Mutating a nanobody against orotate phosphoribosyltransferase

The target is orotate phosphoribosyltransferase from Bifidobacterium animalis subsp. lactis: MTEALDTRFTQFLLESQALKFGSFTLKSGRQSPYFINAGAFDDGAKIATLGEFYAEKIQQEIAASNLAARIDTVFGPAYKGIPLAVATTIAMQHRFNASIGYTFDRKEKKDHGDGGTMVGKPLEDGMNVLLVDDVMTAGTAVREVVPKLKAQADVNIVGLVLSVDRMEKTKDSDLSAVQDVQREFGFPVFAIANVKEIFAAGRQLIGEHGQPYVTDEIAKAAEEYLTQYGA

The starting nanobody, numbered sequentially rather than by an antibody scheme, is: EVQLVESGGGVVQPGGSLRLSCAASGFTVSSARMYWYRQAAGIERELIASISVFGKIHYVDSVKGRFTISRDNSENTMYLQMNSLRAEDTGLYYCAAFDLFAPPSESGYYWGQGTLVTVSS

Modelled complex:
Amino acid sequence: MTEALDTRFTQFLLESQALKFGSFTLKSGRQSPYFINAGAFDDGAKIATLGEFYAEKIQQEIAASNLAARIDTVFGPAYKGIPLAVATTIAMQHRFNASIGYTFDRKEKKDHGDGGTMVGKPLEDGMNVLLVDDVMTAGTAVREVVPKLKAQADVNIVGLVLSVDRMEKTKDSDLSAVQDVQREFGFPVFAIANVKEIFAAGRQLIGEHGQPYVTDEIAKAAEEYLTQYGA
Amino acid sequence: EVQLVESGGGVVQPGGSLRLSCAASGFTVSSARMYWYRQAAGIERELIASISVFGKIHYVDSVKGRFTISRDNSENTMYLQMNSLRAEDTGLYYCAAFDLFAPPSESGYYWGQGTLVTVSS
Repeated sequence: MTEALDTRFTQFLLESQALKFGSFTLKSGRQSPYFINAGAFDDGAKIATLGEFYAEKIQQEIAASNLAARIDTVFGPAYKGIPLAVATTIAMQHRFNASIGYTFDRKEKKDHGDGGTMVGKPLEDGMNVLLVDDVMTAGTAVREVVPKLKAQADVNIVGLVLSVDRMEKTKDSDLSAVQDVQREFGFPVFAIANVKEIFAAGRQLIGEHGQPYVTDEIAKAAEEYLTQYGA
Repeated sequence: EVQLVESGGGVVQPGGSLRLSCAASGFTVSSARMYWYRQAAGIERELIASISVFGKIHYVDSVKGRFTISRDNSENTMYLQMNSLRAEDTGLYYCAAFDLFAPPSESGYYWGQGTLVTVSS
């Protein structure tokens, strides 16, 4: 039986225009058969729905024993992670009656490496912290925030939830950013959908013109793209 | 348990108007992409209009400017206002939906039974 979460999430990404299939020239100059705009979630309906998907993914991974059942706070790196952490915890309360904190950092330094940089639920020793982020290309945000968290308290980082795993090699390795982070930090990384699931869903989902979002041409381009750039 | 029930079809003269309704039960129309299809005799079912979860609307060229899709969340109902009807608009009209929050055991695609529209003098 097909698990529908990744398919439903793919439709949501298309509905919100966060995801487009086609032929795109990325900032790097690379040709891509898809484009993800993480900034597309800019109104209440979109960010609330995104939070619902994060909450459902979290609950699935808890039920599968892949993620710790006790989460004390959800951490969202500034700035894009802030509304994401808030929306996720709102959805956890509404859907699952789970009262979970949220925490985020400030980008501006007032005092090097100490407690003036965190907002929301204060971090305390022994807390289980779940990280959230949208799309991870190189793991830079994770590498910045993990030391910040550890400087505040002896916390347990129980995982990272992402919207999309692009499954692409990083600039400096044959591993994806997801694989690199898991190896480097030892906590699991979950994506609501990976890029292979997204293209498969696009073959099923019907676009505005009554045809699948992913045509045979786009599917071939995706296969070639992932052969060339995939981890 | 999920149902889509179309109504409002009938016989109308060219140039006339009809309003179709698609009443939903078992899911919330605000969480679904919704569609109107039509099927003329001997022809494959064609998409004619859709409304996204977030309100983005698309029409095929043959109905653009004449048909208006809308959604009333309080009535859990989608509508198709059809104006300036033509003989080629004759056919069976279906509503369909893809629910973002369908249970994992379901496809999430739901179809109505259809309502007949006949445009004849």

All structures here are computed, so every effect on binding is a prediction, not a measurement.

In the starting design, our first reference, binder Val53 rests against target Glu15 and hydrogen-bonds to it through its own backbone. Does the V53R mutant bind better or worse? Much worse, by prediction. The mutant cannot be placed on the target with confidence, so no contacts explain the loss. Arginine may be too large here, despite the nearby negative charge.

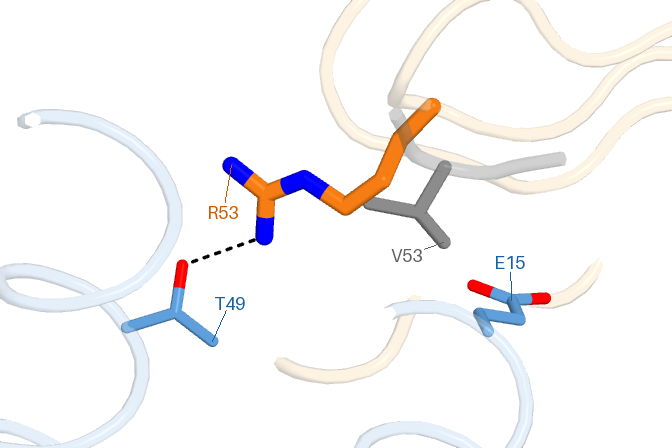
V53R, with the old side chain gray, the new one orange, and target Glu15 and Thr49 blue. Here and below, any dashes link polar atoms that lie close in one sampled model; the description keeps to bonds found in a majority of the models.

Binder His58 lies against target Glu208 and His209, hydrogen-bonding to His209 and the Glu208 backbone. Suppose H58Y is introduced: what happens to binding? It is predicted to improve, and this mutant becomes the reference. Tyr58 touches both residues but makes neither hydrogen bond, suggesting that a broader ring suits this loop more than those bonds do.

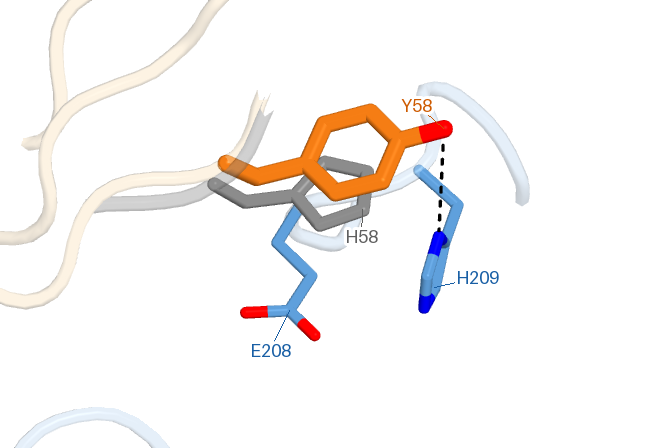
H58Y beside target Glu208 and His209.

Binder Ser52 hydrogen-bonds to target Glu15. Is there any benefit from S52K? None; it is a severe predicted liability. No reliable bound arrangement emerges. Lysine could in principle pair with glutamate, but its long side chain probably lacks room.

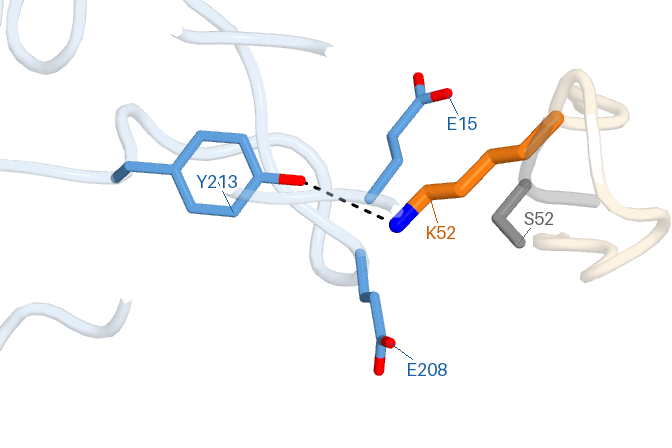
S52K with target Glu15, Glu208 and Tyr213.

S52G removes the hydroxyl that binder Ser52 offers target Glu15. True or false: this mutant binds less well than the reference? False; predicted binding is far better, and the reference now carries H58Y and S52G. Gly52 only grazes Glu15, while binder Lys56 gains contact with target Glu208. Together with the lysine result, this suggests that space or backbone freedom is worth more here than a hydrogen bond.

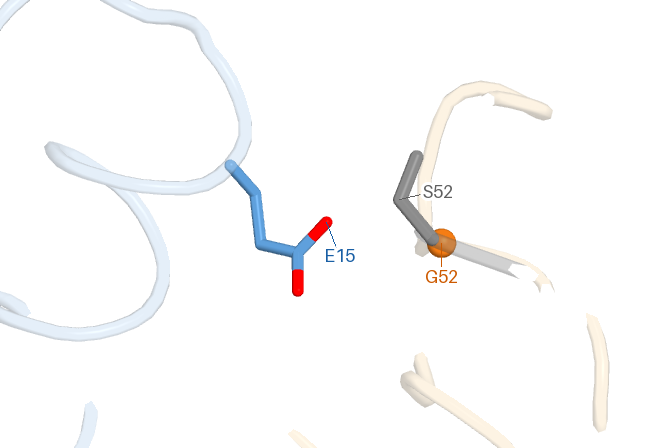
S52G beside target Glu15.

Binder Leu100 nestles against target Gln11, Phe12 and Phe53, and its backbone hydrogen-bonds to target Arg8. Does L100T raise or lower affinity? Predicted affinity drops sharply. Thr100 touches only Arg8, without the hydrogen bond. Threonine is probably too short and polar to engage the two phenylalanines.

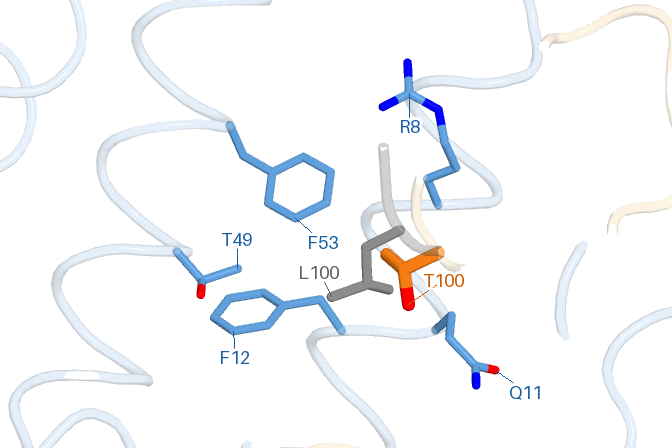
L100T among target Arg8, Gln11, Phe12 and Phe53.

Binder Tyr35 hydrogen-bonds to the backbone of target Ile206. What happens if Y35V is introduced? Binding is expected to weaken greatly. Val35 has no lasting contact with the target. Binder Arg33 now bonds to the backbone of target Ile206 and Gly207, but loses its Glu15 salt bridge and Glu208 contact, and binder Leu47 leaves target His209. The tyrosine seems both to hold this loop and to organize neighboring contacts.

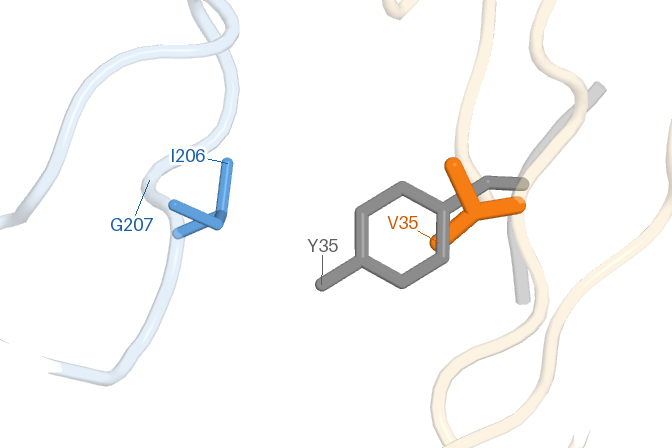
Y35V with target Ile206 and Gly207.

Binder Phe101 covers Thr49, Glu52 and Phe53 on a target helix. Does F101S bring any gain? No, it carries a heavy predicted cost. Ser101 leaves all three and merely brushes target Arg8. A small polar side chain apparently cannot replace the surface that the ring buries.

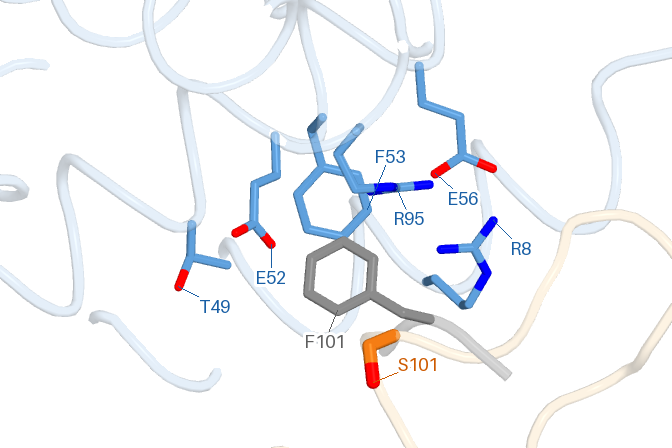
F101S with target Arg8, Thr49, Glu52 and Phe53.

Binder Phe54 sits among target Phe12, Glu15, Ser16, Ala45 and Lys46. Is it true that F54L binds less well than the reference? True, and by a wide predicted margin. Leu54 keeps Ser16, Ala45 and Lys46 but loses Phe12 and Glu15. Hydrophobicity alone seems insufficient, and spanning this site likely takes the ring's reach and flat shape.

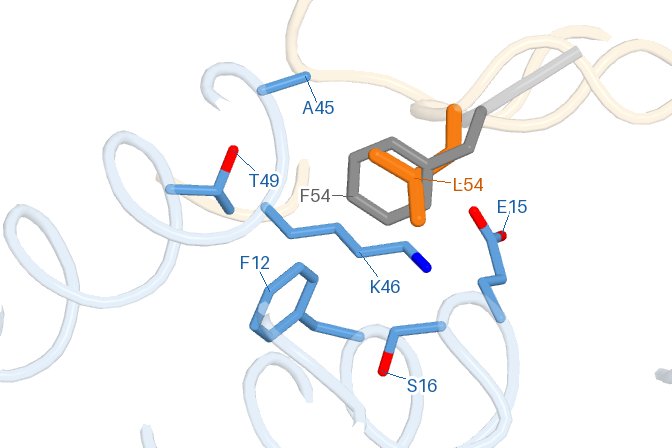
F54L among target Phe12, Glu15, Ser16, Ala45 and Lys46.

Binder Arg33 contacts target Glu15 and Glu208, forming a salt bridge with Glu15. Is R33K better or worse than the reference? Worse; computed binding drops. Lys33 keeps the bridge and adds a hydrogen bond to target Tyr213, but no longer touches Glu208. Binder Ser50 also loses its bond to the Glu208 backbone, and binder Leu47 parts from target His209. Arginine's broad tip may support these loop contacts in a way that charge alone cannot.

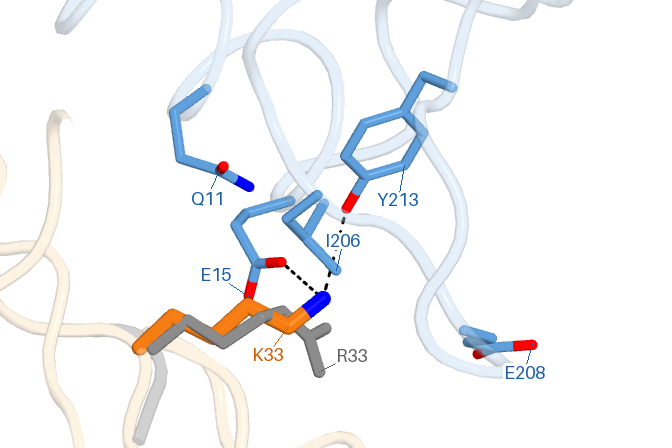
R33K with target Glu15, Glu208 and Tyr213.

Suppose F101V replaces the binder ring that lies on target Thr49, Glu52 and Phe53. How does binding respond? It is predicted to weaken. Like serine, Val101 loses those contacts and only skims target Arg8. Valine is nonpolar but probably too short, and the contacts do not explain why it costs less than serine.

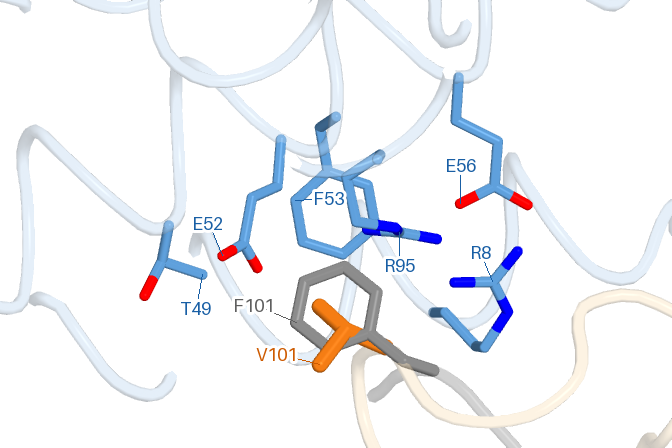
F101V with target Arg8, Thr49, Glu52 and Phe53.

Is anything gained by L100E, which puts a charge where binder Leu100 meets target Arg8, Gln11, Phe12 and Phe53? No; modeled binding suffers badly. Glu100 forms a salt bridge with Arg8 but leaves the other three, and the backbone of binder Pro104 bonds to target Gln204. Meanwhile, binder Phe98 loses target Arg8, and binder Phe101 loses target Thr49 and Glu52. As with threonine, the likely cost is lost nonpolar packing, which the new polar bonds do not repay.

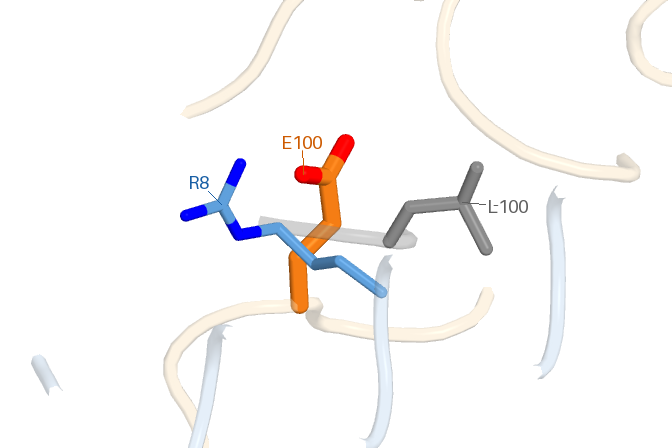
L100E near target Arg8, with the old binder laid onto the new pose.

Binder Phe98 presses against target Arg8, Gln11 and Leu205. True or false: F98W weakens binding? True, according to the prediction. Trp98 keeps Gln11 and Leu205, adds hydrogen bonding to Gln11 and trades Arg8 for target Thr7. Binder Tyr109 loses its bond to the backbone of target Ile206. The larger ring may disturb more than it adds.

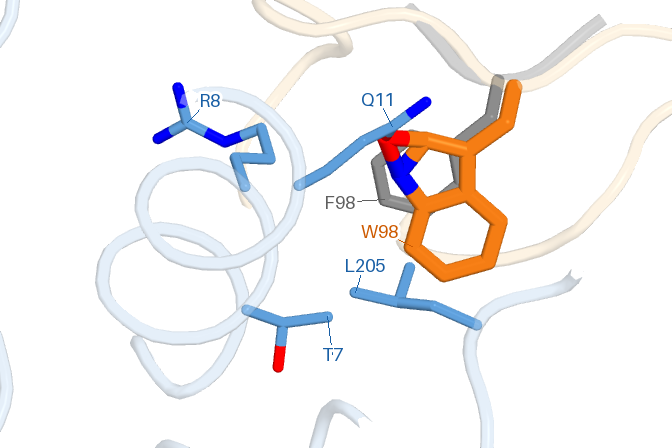
F98W among target Thr7, Arg8, Gln11 and Leu205.

F54S removes the binder ring that spans target Phe12, Glu15, Ser16, Ala45 and Lys46. Does binding rise or fall? It is predicted to fall steeply. Ser54 finds no stable partner, and the nanobody shifts. New contacts appear, including a salt bridge from binder Arg33 to target Glu208, but binder Val53 and Phe98 lose their packing against target Glu15 and Leu205, respectively. Alongside the leucine result, this points to Phe54 as an anchor.

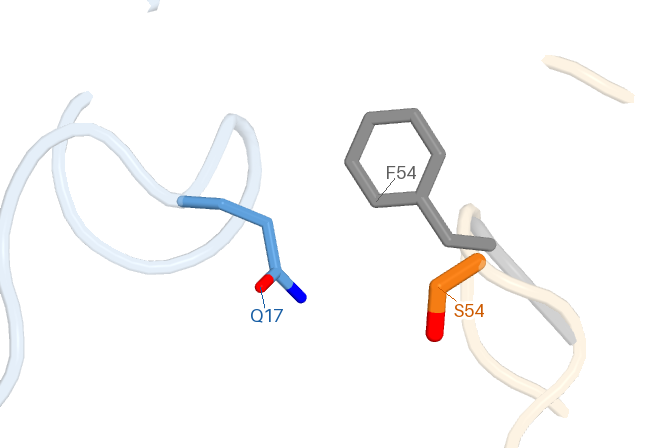
F54S near target Gln17, with the old binder laid onto the new pose.

Binder Gly108 has no consistent contact with the target. What happens with G108A? Binding is expected to improve, and the mutation joins H58Y and S52G in the reference. Ala108 touches target Arg8, and binder Ser50 gains packing against target Glu208. The added methyl may fill a small gap or steady the binder's loop.

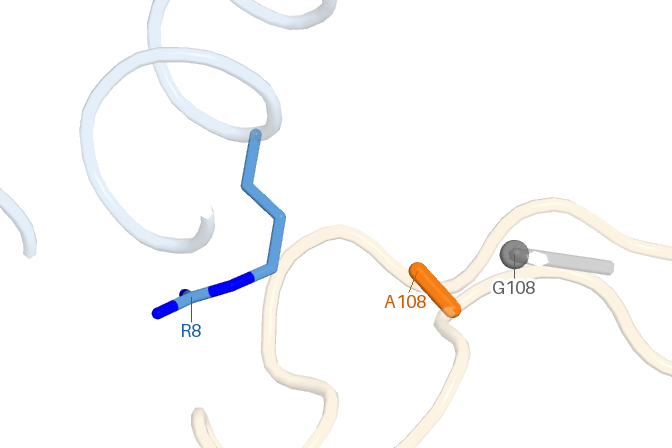
G108A near target Arg8, with the old binder laid onto the new pose.

Binder Phe101 still rests on target Thr49, Glu52 and Phe53. Any benefit from F101M? Neither benefit nor harm is predicted, so the reference keeps phenylalanine. Met101 holds Glu52 and Phe53 but not Thr49, and binder Tyr109 loses packing against target Ile206. Unlike serine and valine, methionine seems to have enough nonpolar reach to stand in for the ring.

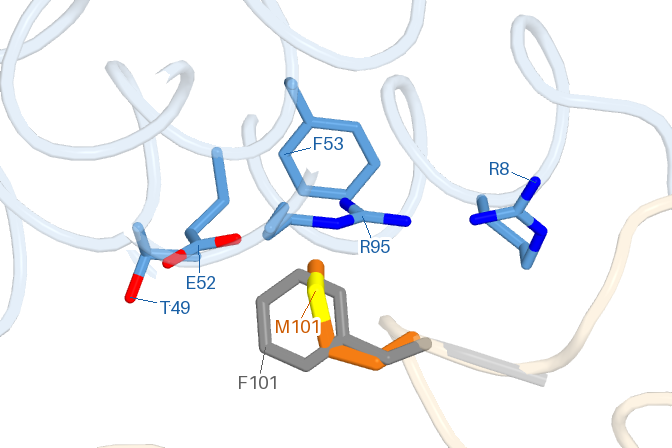
F101M with target Thr49, Glu52 and Phe53.

The best design carries S52G, H58Y and G108A, and is predicted to bind far better than the start, with a confidently modeled interface: EVQLVESGGGVVQPGGSLRLSCAASGFTVSSARMYWYRQAAGIERELIASIGVFGKIYYVDSVKGRFTISRDNSENTMYLQMNSLRAEDTGLYYCAAFDLFAPPSESAYYWGQGTLVTVSS

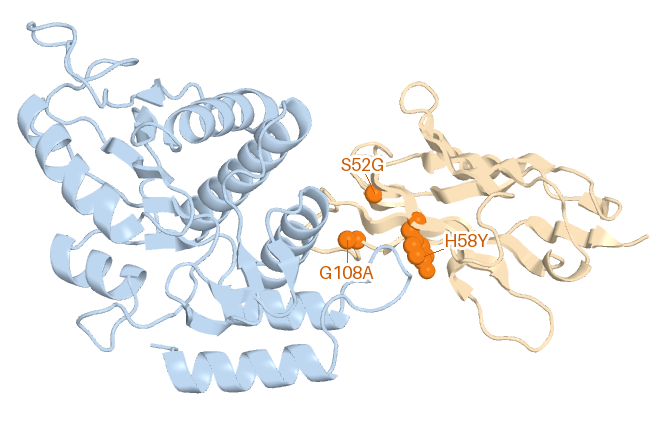
The final complex, with the target pale blue, the binder pale orange and the side chains that differ from the start as orange spheres.

Against this target, the predictions favor substantial nonpolar side chains facing the helices: binder Phe54, Phe98 and Leu100, plus phenylalanine or methionine at 101. Along the target loop from Ile206 to His209, they favor binder Tyr35 for its bond to the target backbone, Tyr58 for ring packing, and Arg33, which also forms a salt bridge with target Glu15. Small residues do best at the other binder positions tested, with glycine at 52, valine at 53 and alanine at 108.

The predictions argue against long positive side chains at 52 and 53, short or polar ones at 100 and 101, smaller replacements for the rings at 35 and 54, lysine at 33 and tryptophan at 98. They also discourage giving up well-fitted packing for a new hydrogen bond or salt bridge.